A tyrosine on a β-strand marks this site on an ACT domain-containing protein from Brassica, where the strand runs beside a helix bearing a phenylalanine, a histidine and an isoleucine.

The target sequence is: MSSSVEVSVPKRLPRIEIQETGPILHISLVTSLEHKFMFHEIIRILTEELGAGLTHAGYSIVDDAVFHIFDCKVEDCDFGATSRISENLKKLVNSVN

The starting design, a 72-residue minibinder, is: EEEEEEEELFEIAEEVLEELLRALGIPVALPYKSEDEGLTKFVFSSPGSKRYLIVILDRTPNRPTVQIKFKN

In silico complex, binder last:
Amino acid sequence: MSSSVEVSVPKRLPRIEIQETGPILHISLVTSLEHKFMFHEIIRILTEELGAGLTHAGYSIVDDAVFHIFDCKVEDCDFGATSRISENLKKLVNSVN
Amino acid sequence: EEEEEEEELFEIAEEVLEELLRALGIPVALPYKSEDEGLTKFVFSSPGSKRYLIVILDRTPNRPTVQIKFKN
């Protein structure tokens, strides 16, 4: 990757990033203060709707942004879990735009 | 300003906490509370269960933080 010359892509909130590290799925979400309710909604979806093994959830407020993290343990035998979780969470993020 | 943001931080955690405790079957009443170097920690547990939930409030002025950890 050369320089970051692709600066024409606008920064938009909310933004969600999902990374898999071994059995752990790391979910990062950045929202503005007006969307801080998403913390509650994501926990409900992960635990009640998708049955994900949530192990940690948290958020920090820095300036006017809220940085959320969620850690889920994904079982080896659940091969579609990462995709299923990702699709559902991206749907939620897009629904508030 | 900073104080109101910390109050809202606590309110959001309280709403989520009540729902999580209900889902896990852990009573809301009388959590263990401790304060240590700017951190406030609440431990919610159920008698006869190894499940518990830990809430950590960090009141660092320019980066207030809430953490919820799940243990069993």

The binder pairs its fourth strand with the target strand around that tyrosine, Tyr59, and lays its first helix across Tyr59, Phe39, His40 and Ile43. Every structure and binding effect here is a model's plausible estimate, and none has been measured. Each variant is compared with the parent, the best design up to that point.

Applied to the starting binder, Ala13Gly, Lys69Arg and Phe70Trp are predicted to be detrimental to binding. Arg69 rests against the target's His56 as lysine did, and Trp70 extends its reach to the target's Ile43 and Ala57. In the helix, however, position 13 loses its backbone hydrogen bond to the target's Tyr59, and the binder's Leu9 slips off that ring. Glycine may loosen the helix, though the mutations cannot be judged separately.

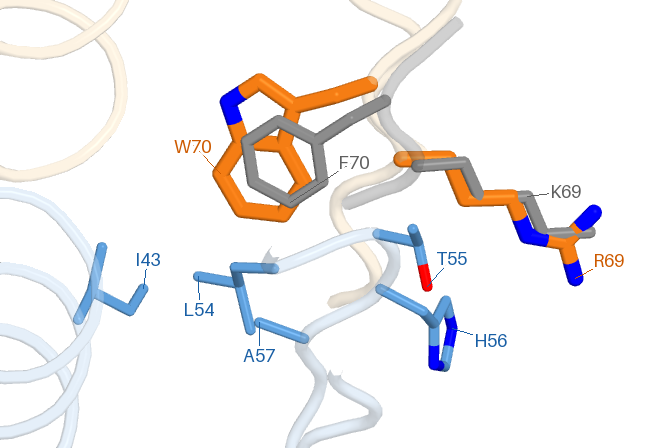
Phe70Trp and Lys69Arg near the target's Ile43 and Leu54 to Ala57, with old side chains gray, new ones orange and target residues blue. Throughout, dashed lines are the polar contacts of just the one model drawn; the text counts only contacts that most of the models share.

Introduced together, Val66Phe, Gln67Pro and Ile68Leu are a large predicted setback. In the parent, Val66 and Ile68 make backbone hydrogen bonds to the target's Tyr59 and Ala57, and Gln67 bonds to its His56. The variant cannot be placed reliably on the target. Proline suits a strand poorly and is a natural suspect, but both neighbors change too.

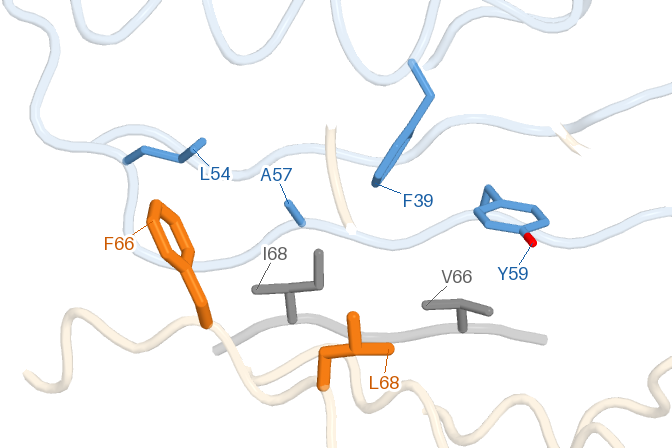
Ile68Leu and Val66Phe beside the target's Phe39, Leu54, Ala57 and Tyr59.

Given Ile12Asn and Val16Leu, the model expects essentially unaltered binding. Asn12 gives up isoleucine's contacts with the target's Lys36 and Tyr59, while Leu16 covers the target's Phe39 and His40 as valine did. Either both changes are tolerated or one offsets the other.

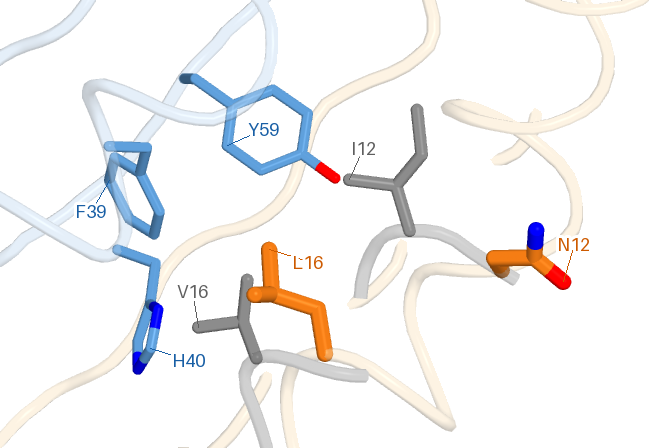
Val16Leu and Ile12Asn near the target's Phe39, His40 and Tyr59, with the old binder laid onto the new pose.

Carrying Glu19Arg and Phe70Trp, the binder forms a modelled interaction that roughly matches the parent's. Arg19 turns an awkward approach to the target's Glu48 into a salt bridge, but loses the hydrogen bond to His40 and nears the target's positive Arg44. Trp70 bonds to the backbone of the target's Leu54 while leaving His56. These trades may simply cancel.

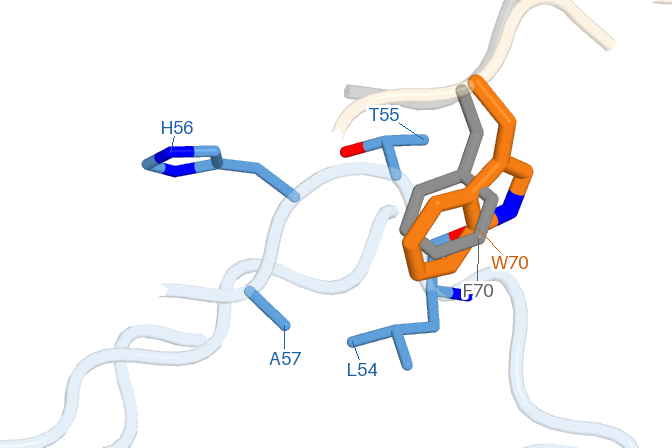
Phe70Trp alongside the target's Leu54, Thr55, His56 and Ala57.

Applied alone, Lys69Phe is predicted to benefit binding. Both side chains lie against the target's His56, so the partner is unchanged. An aromatic ring probably gives the imidazole a broader, less mobile surface than lysine does, and phenylalanine is comfortable in a strand. This variant becomes the parent.

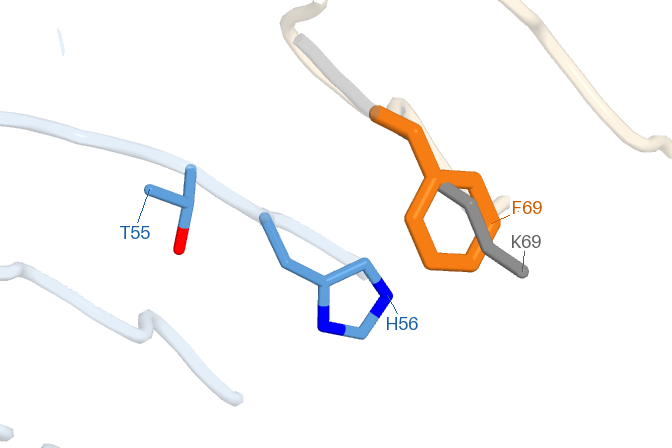
Lys69Phe next to the target's Thr55 and His56.

Introduced into the new parent, Glu11Asp is computed to be a neutral change. Neither acid holds a lasting contact with the target, and the helix keeps its charge, so the mutation is left behind.

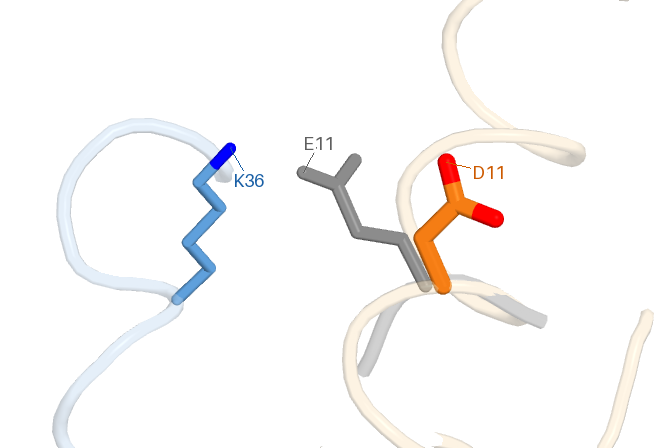
Glu11Asp, with the target's Lys36 drawn.

Given Gln67Asn and Phe70Leu, the model expects improved binding. Asn67 preserves the hydrogen bond to the target's His56 with a shorter side chain. Leu70 no longer touches His56, but still meets the target's Leu54 and Thr55 and keeps the backbone pairing with Thr55. Smaller residues may fit more easily around the histidine, although the contacts show no obvious gain. Both mutations are carried forward.

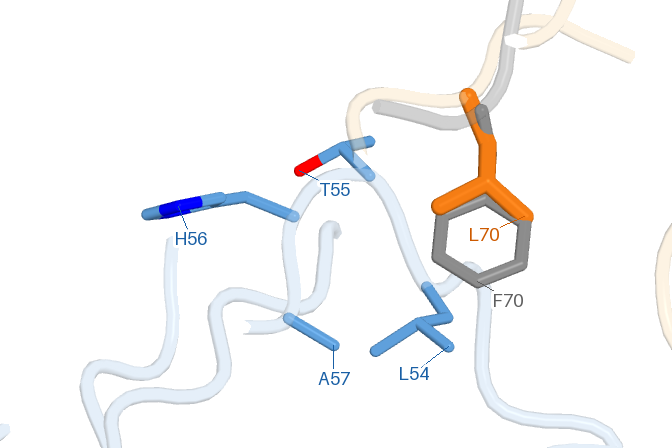
Phe70Leu against the target's Leu54, Thr55, His56 and Ala57.

Carrying Phe10Trp and Leu70Tyr, the binder is predicted to interact more weakly than the parent. Phe10 only grazed the target's Tyr59, and Trp10 has no stable partner. Tyr70 retains the backbone bond to the target's Thr55 but loses leucine's side-chain contact with Leu54 and Thr55, which is plausibly the greater cost.

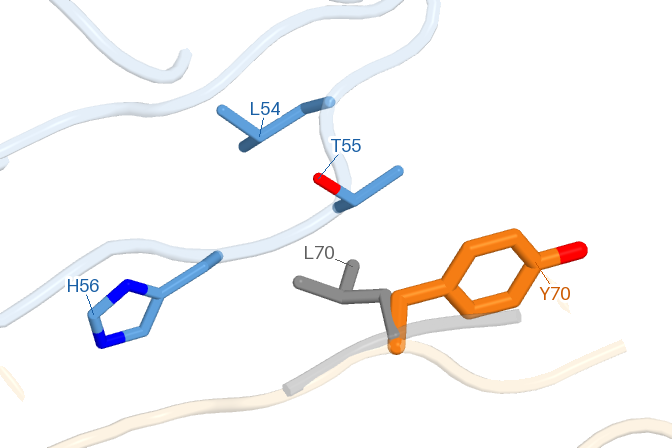
Leu70Tyr beside the target's Leu54, Thr55 and His56.

Applied to the same parent, Arg63Gln, Val66Ile and Ile68Thr are predicted to be severely detrimental. Arg63 had leaned on the target's Val62, Val66 on Tyr59 and Ile68 on Phe39, and now no dependable binding geometry emerges. Threonine brings a hydroxyl to a hydrophobic spot, which could be the trouble, but there is no trustworthy structure to check.

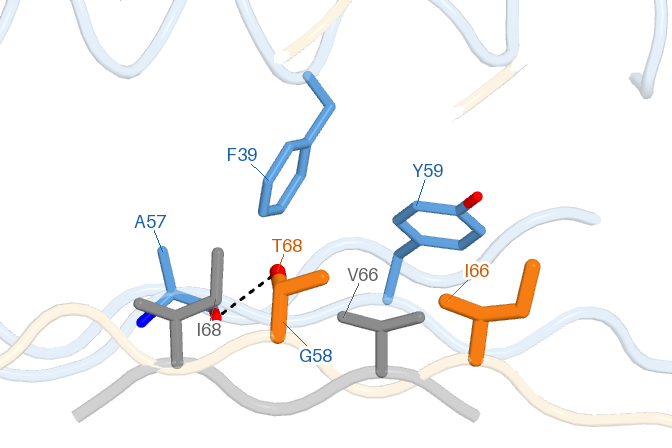
Ile68Thr and Val66Ile near the target's Phe39, Ala57, Gly58 and Tyr59.

Introduced as a set, Asn62Ser, Val66Tyr and Ile68Val are a major setback in the prediction. The binder's Asn62 only brushed the target's Ile61 and Val62, whereas positions 66 and 68 form the middle of the strand pairing. Again the model cannot settle on a complex. Each such failure so far alters both 66 and 68, so their effects remain entangled.

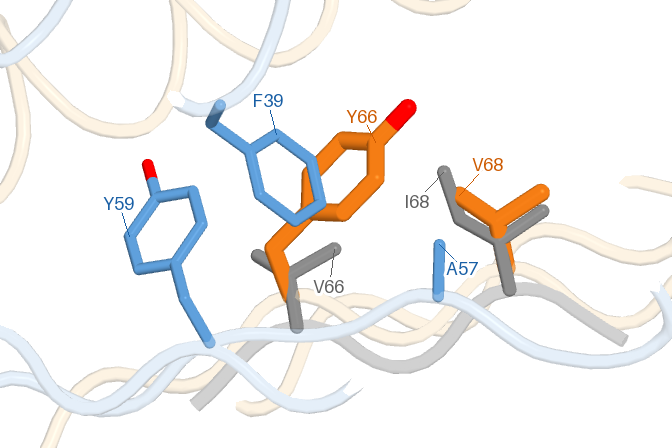
Val66Tyr and Ile68Val near the target's Phe39, Ala57 and Tyr59.

Given Glu8Tyr, Val16Gly and Arg63Glu, the model expects sharply diminished binding. Tyr8 forfeits the salt bridge to the target's Lys36. Gly16 abandons the target's Phe39 and Ile43 and scarcely reaches His40. Glu63 still touches the target's Val62, though the binder's Thr65 loses its hydrogen bond to Ser60. Removing a charge pair and hollowing out the helix face could both contribute.

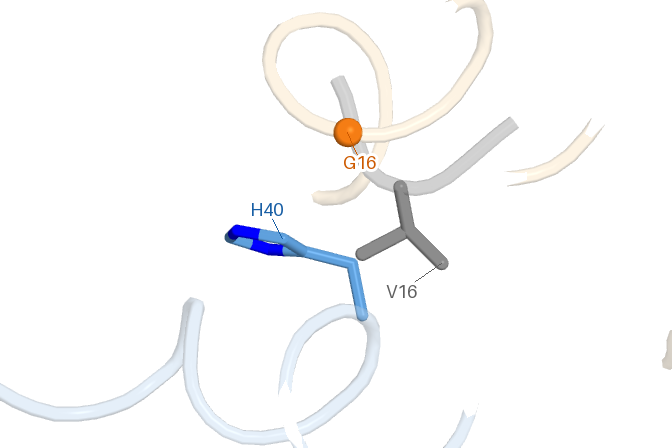
Val16Gly by the target's His40, with the old binder laid onto the new pose.

Carrying Phe10Val and Ala23Phe, the binder has a computed interaction about equal to the parent's. Phe23 reaches the target's Thr47 and Glu48, where alanine made no lasting contact, and Val10 drops a marginal contact with Tyr59. Meanwhile the binder's Leu9 leaves the target's Ile61, and Ala13 loses its bond to Tyr59. Added surface at the rim brings no net gain here.

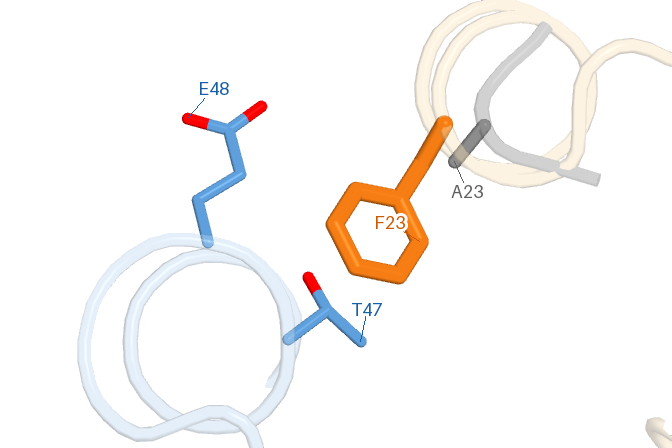
Ala23Phe beside the target's Thr47 and Glu48.

Applied together, Glu3Ala, Leu39Val and Val66Phe are predicted to be highly beneficial. The binder's positions 3 and 39 stay clear of the target. Phe66 keeps valine's backbone pairing and contact with the target's Tyr59, and now also reaches Phe39, linking the target's strand and helix in an aromatic cluster. The binder's helix adjusts: Leu9 and Ala13 lose their backbone bonds to Tyr59, but Glu6 meets the target's Ile61, and Leu9 meets its Lys36 and Val66.

Phe66 is the likeliest source of the gain, though it is not tested alone. Its earlier failure came with Pro67 and Leu68, whereas here it has Asn67 and Ile68 beside it. All three mutations pass into the parent.

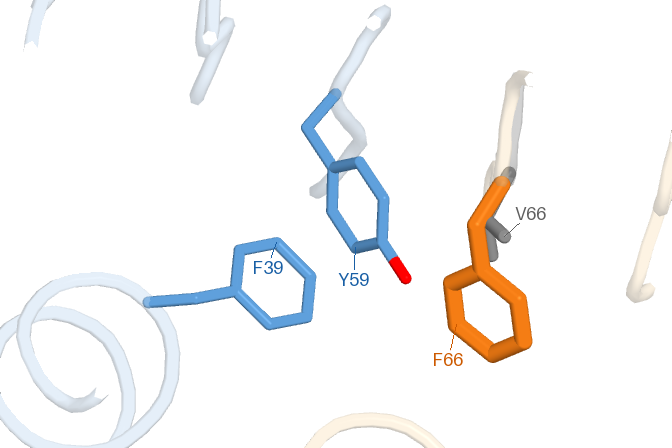
Val66Phe with the target's Phe39 and Tyr59.

Introduced on its own, Gly38Lys is a large predicted setback. This binder loop position touches the target with neither residue, yet the binder's Ile12 loses the target's Phe37, and Ala13 loses Phe39. The loop may need a backbone conformation that favors glycine, with the disturbance passed on to the helix.

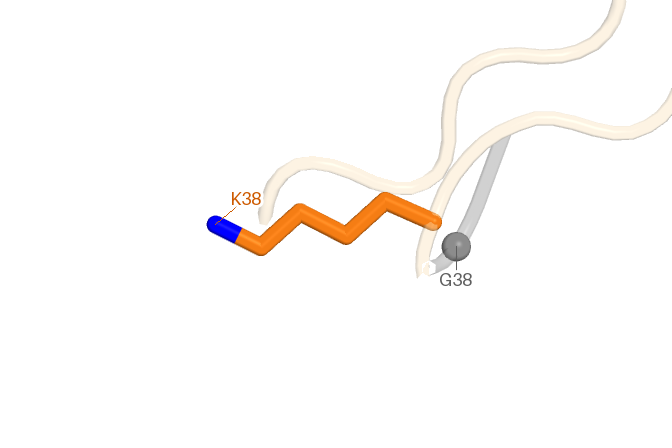
Gly38Lys, with no target residue close enough to be drawn.

Given Glu5Arg and Glu19Ser, the model expects greatly diminished binding. Arg5 keeps the contact with the target's Leu33 and adds a salt bridge to Asp64, but Ser19 loses the hydrogen bond to His40. The binder's Glu6, Leu9 and Phe10 also lose contact with the target's Ile61, Val66 and Tyr59, respectively, although Leu9 regains its bond to Tyr59. Since Arg19 gave up His40 without a net penalty, the disturbed helix packing may matter more than that one bond.

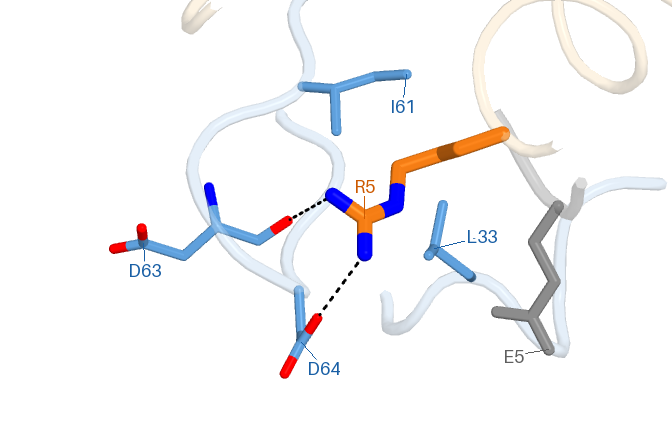
Glu5Arg near the target's Leu33, Ile61, Asp63 and Asp64, with the old binder laid onto the new pose.

Carrying Pro27His, the binder is predicted to interact far more weakly than the parent. Neither residue in this loop contacts the target. Leu9 again recovers its bond to the target's Tyr59 while leaving the target's Val66, and Ala13 comes away from Phe39. Proline may brace the loop following the helix, but these small shifts do not readily explain so large a loss.

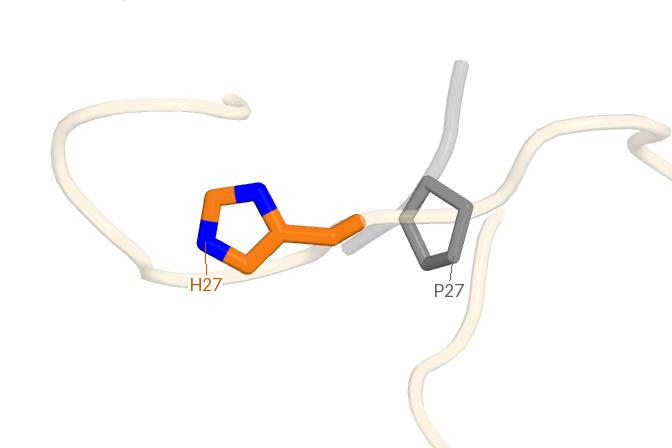
Pro27His, with no target residue near enough to be shown.

The best design overall therefore carries Glu3Ala, Leu39Val, Val66Phe, Gln67Asn, Lys69Phe and Phe70Leu. It is predicted to bind far better than the start, with a confidently modelled interface.

Its sequence is: EEAEEEEELFEIAEEVLEELLRALGIPVALPYKSEDEGVTKFVFSSPGSKRYLIVILDRTPNRPTFNIFLKN

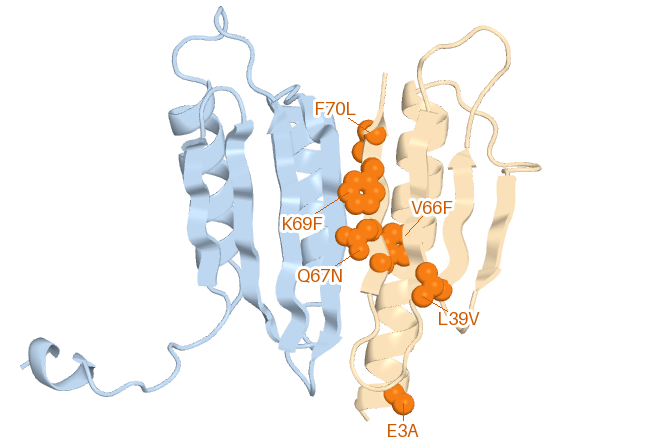
The final complex, with the target pale blue, the binder pale orange and side chains that differ from the start as orange spheres.

The predictions favor a binder that pairs its backbone with the target's Thr55, Ala57, Tyr59 and Ile61, using positions 70, 68, 66 and 64. Along that strand they favor phenylalanine at 66 against the target's Phe39 and Tyr59, a compact hydrogen-bonding residue at 67 and an aromatic ring at 69 for His56, and leucine at 70 for Leu54 and Thr55. Ile68 is safest kept, since every variant replacing it fails, albeit always with other mutations.

On the binder's helix, the favored face has hydrophobic residues at 9, 13, 16 and 20 spanning the target's Tyr59, Phe39 and Ile43, with Glu8 paired to Lys36 and Glu19 to His40. Extra bulk or new salt bridges at the rim bring no predicted gain in the combinations tried. The predictions argue against glycine in this helix, proline in the pairing strand, and replacing the binder's Pro27 or Gly38, which appear to support the interface without touching the target.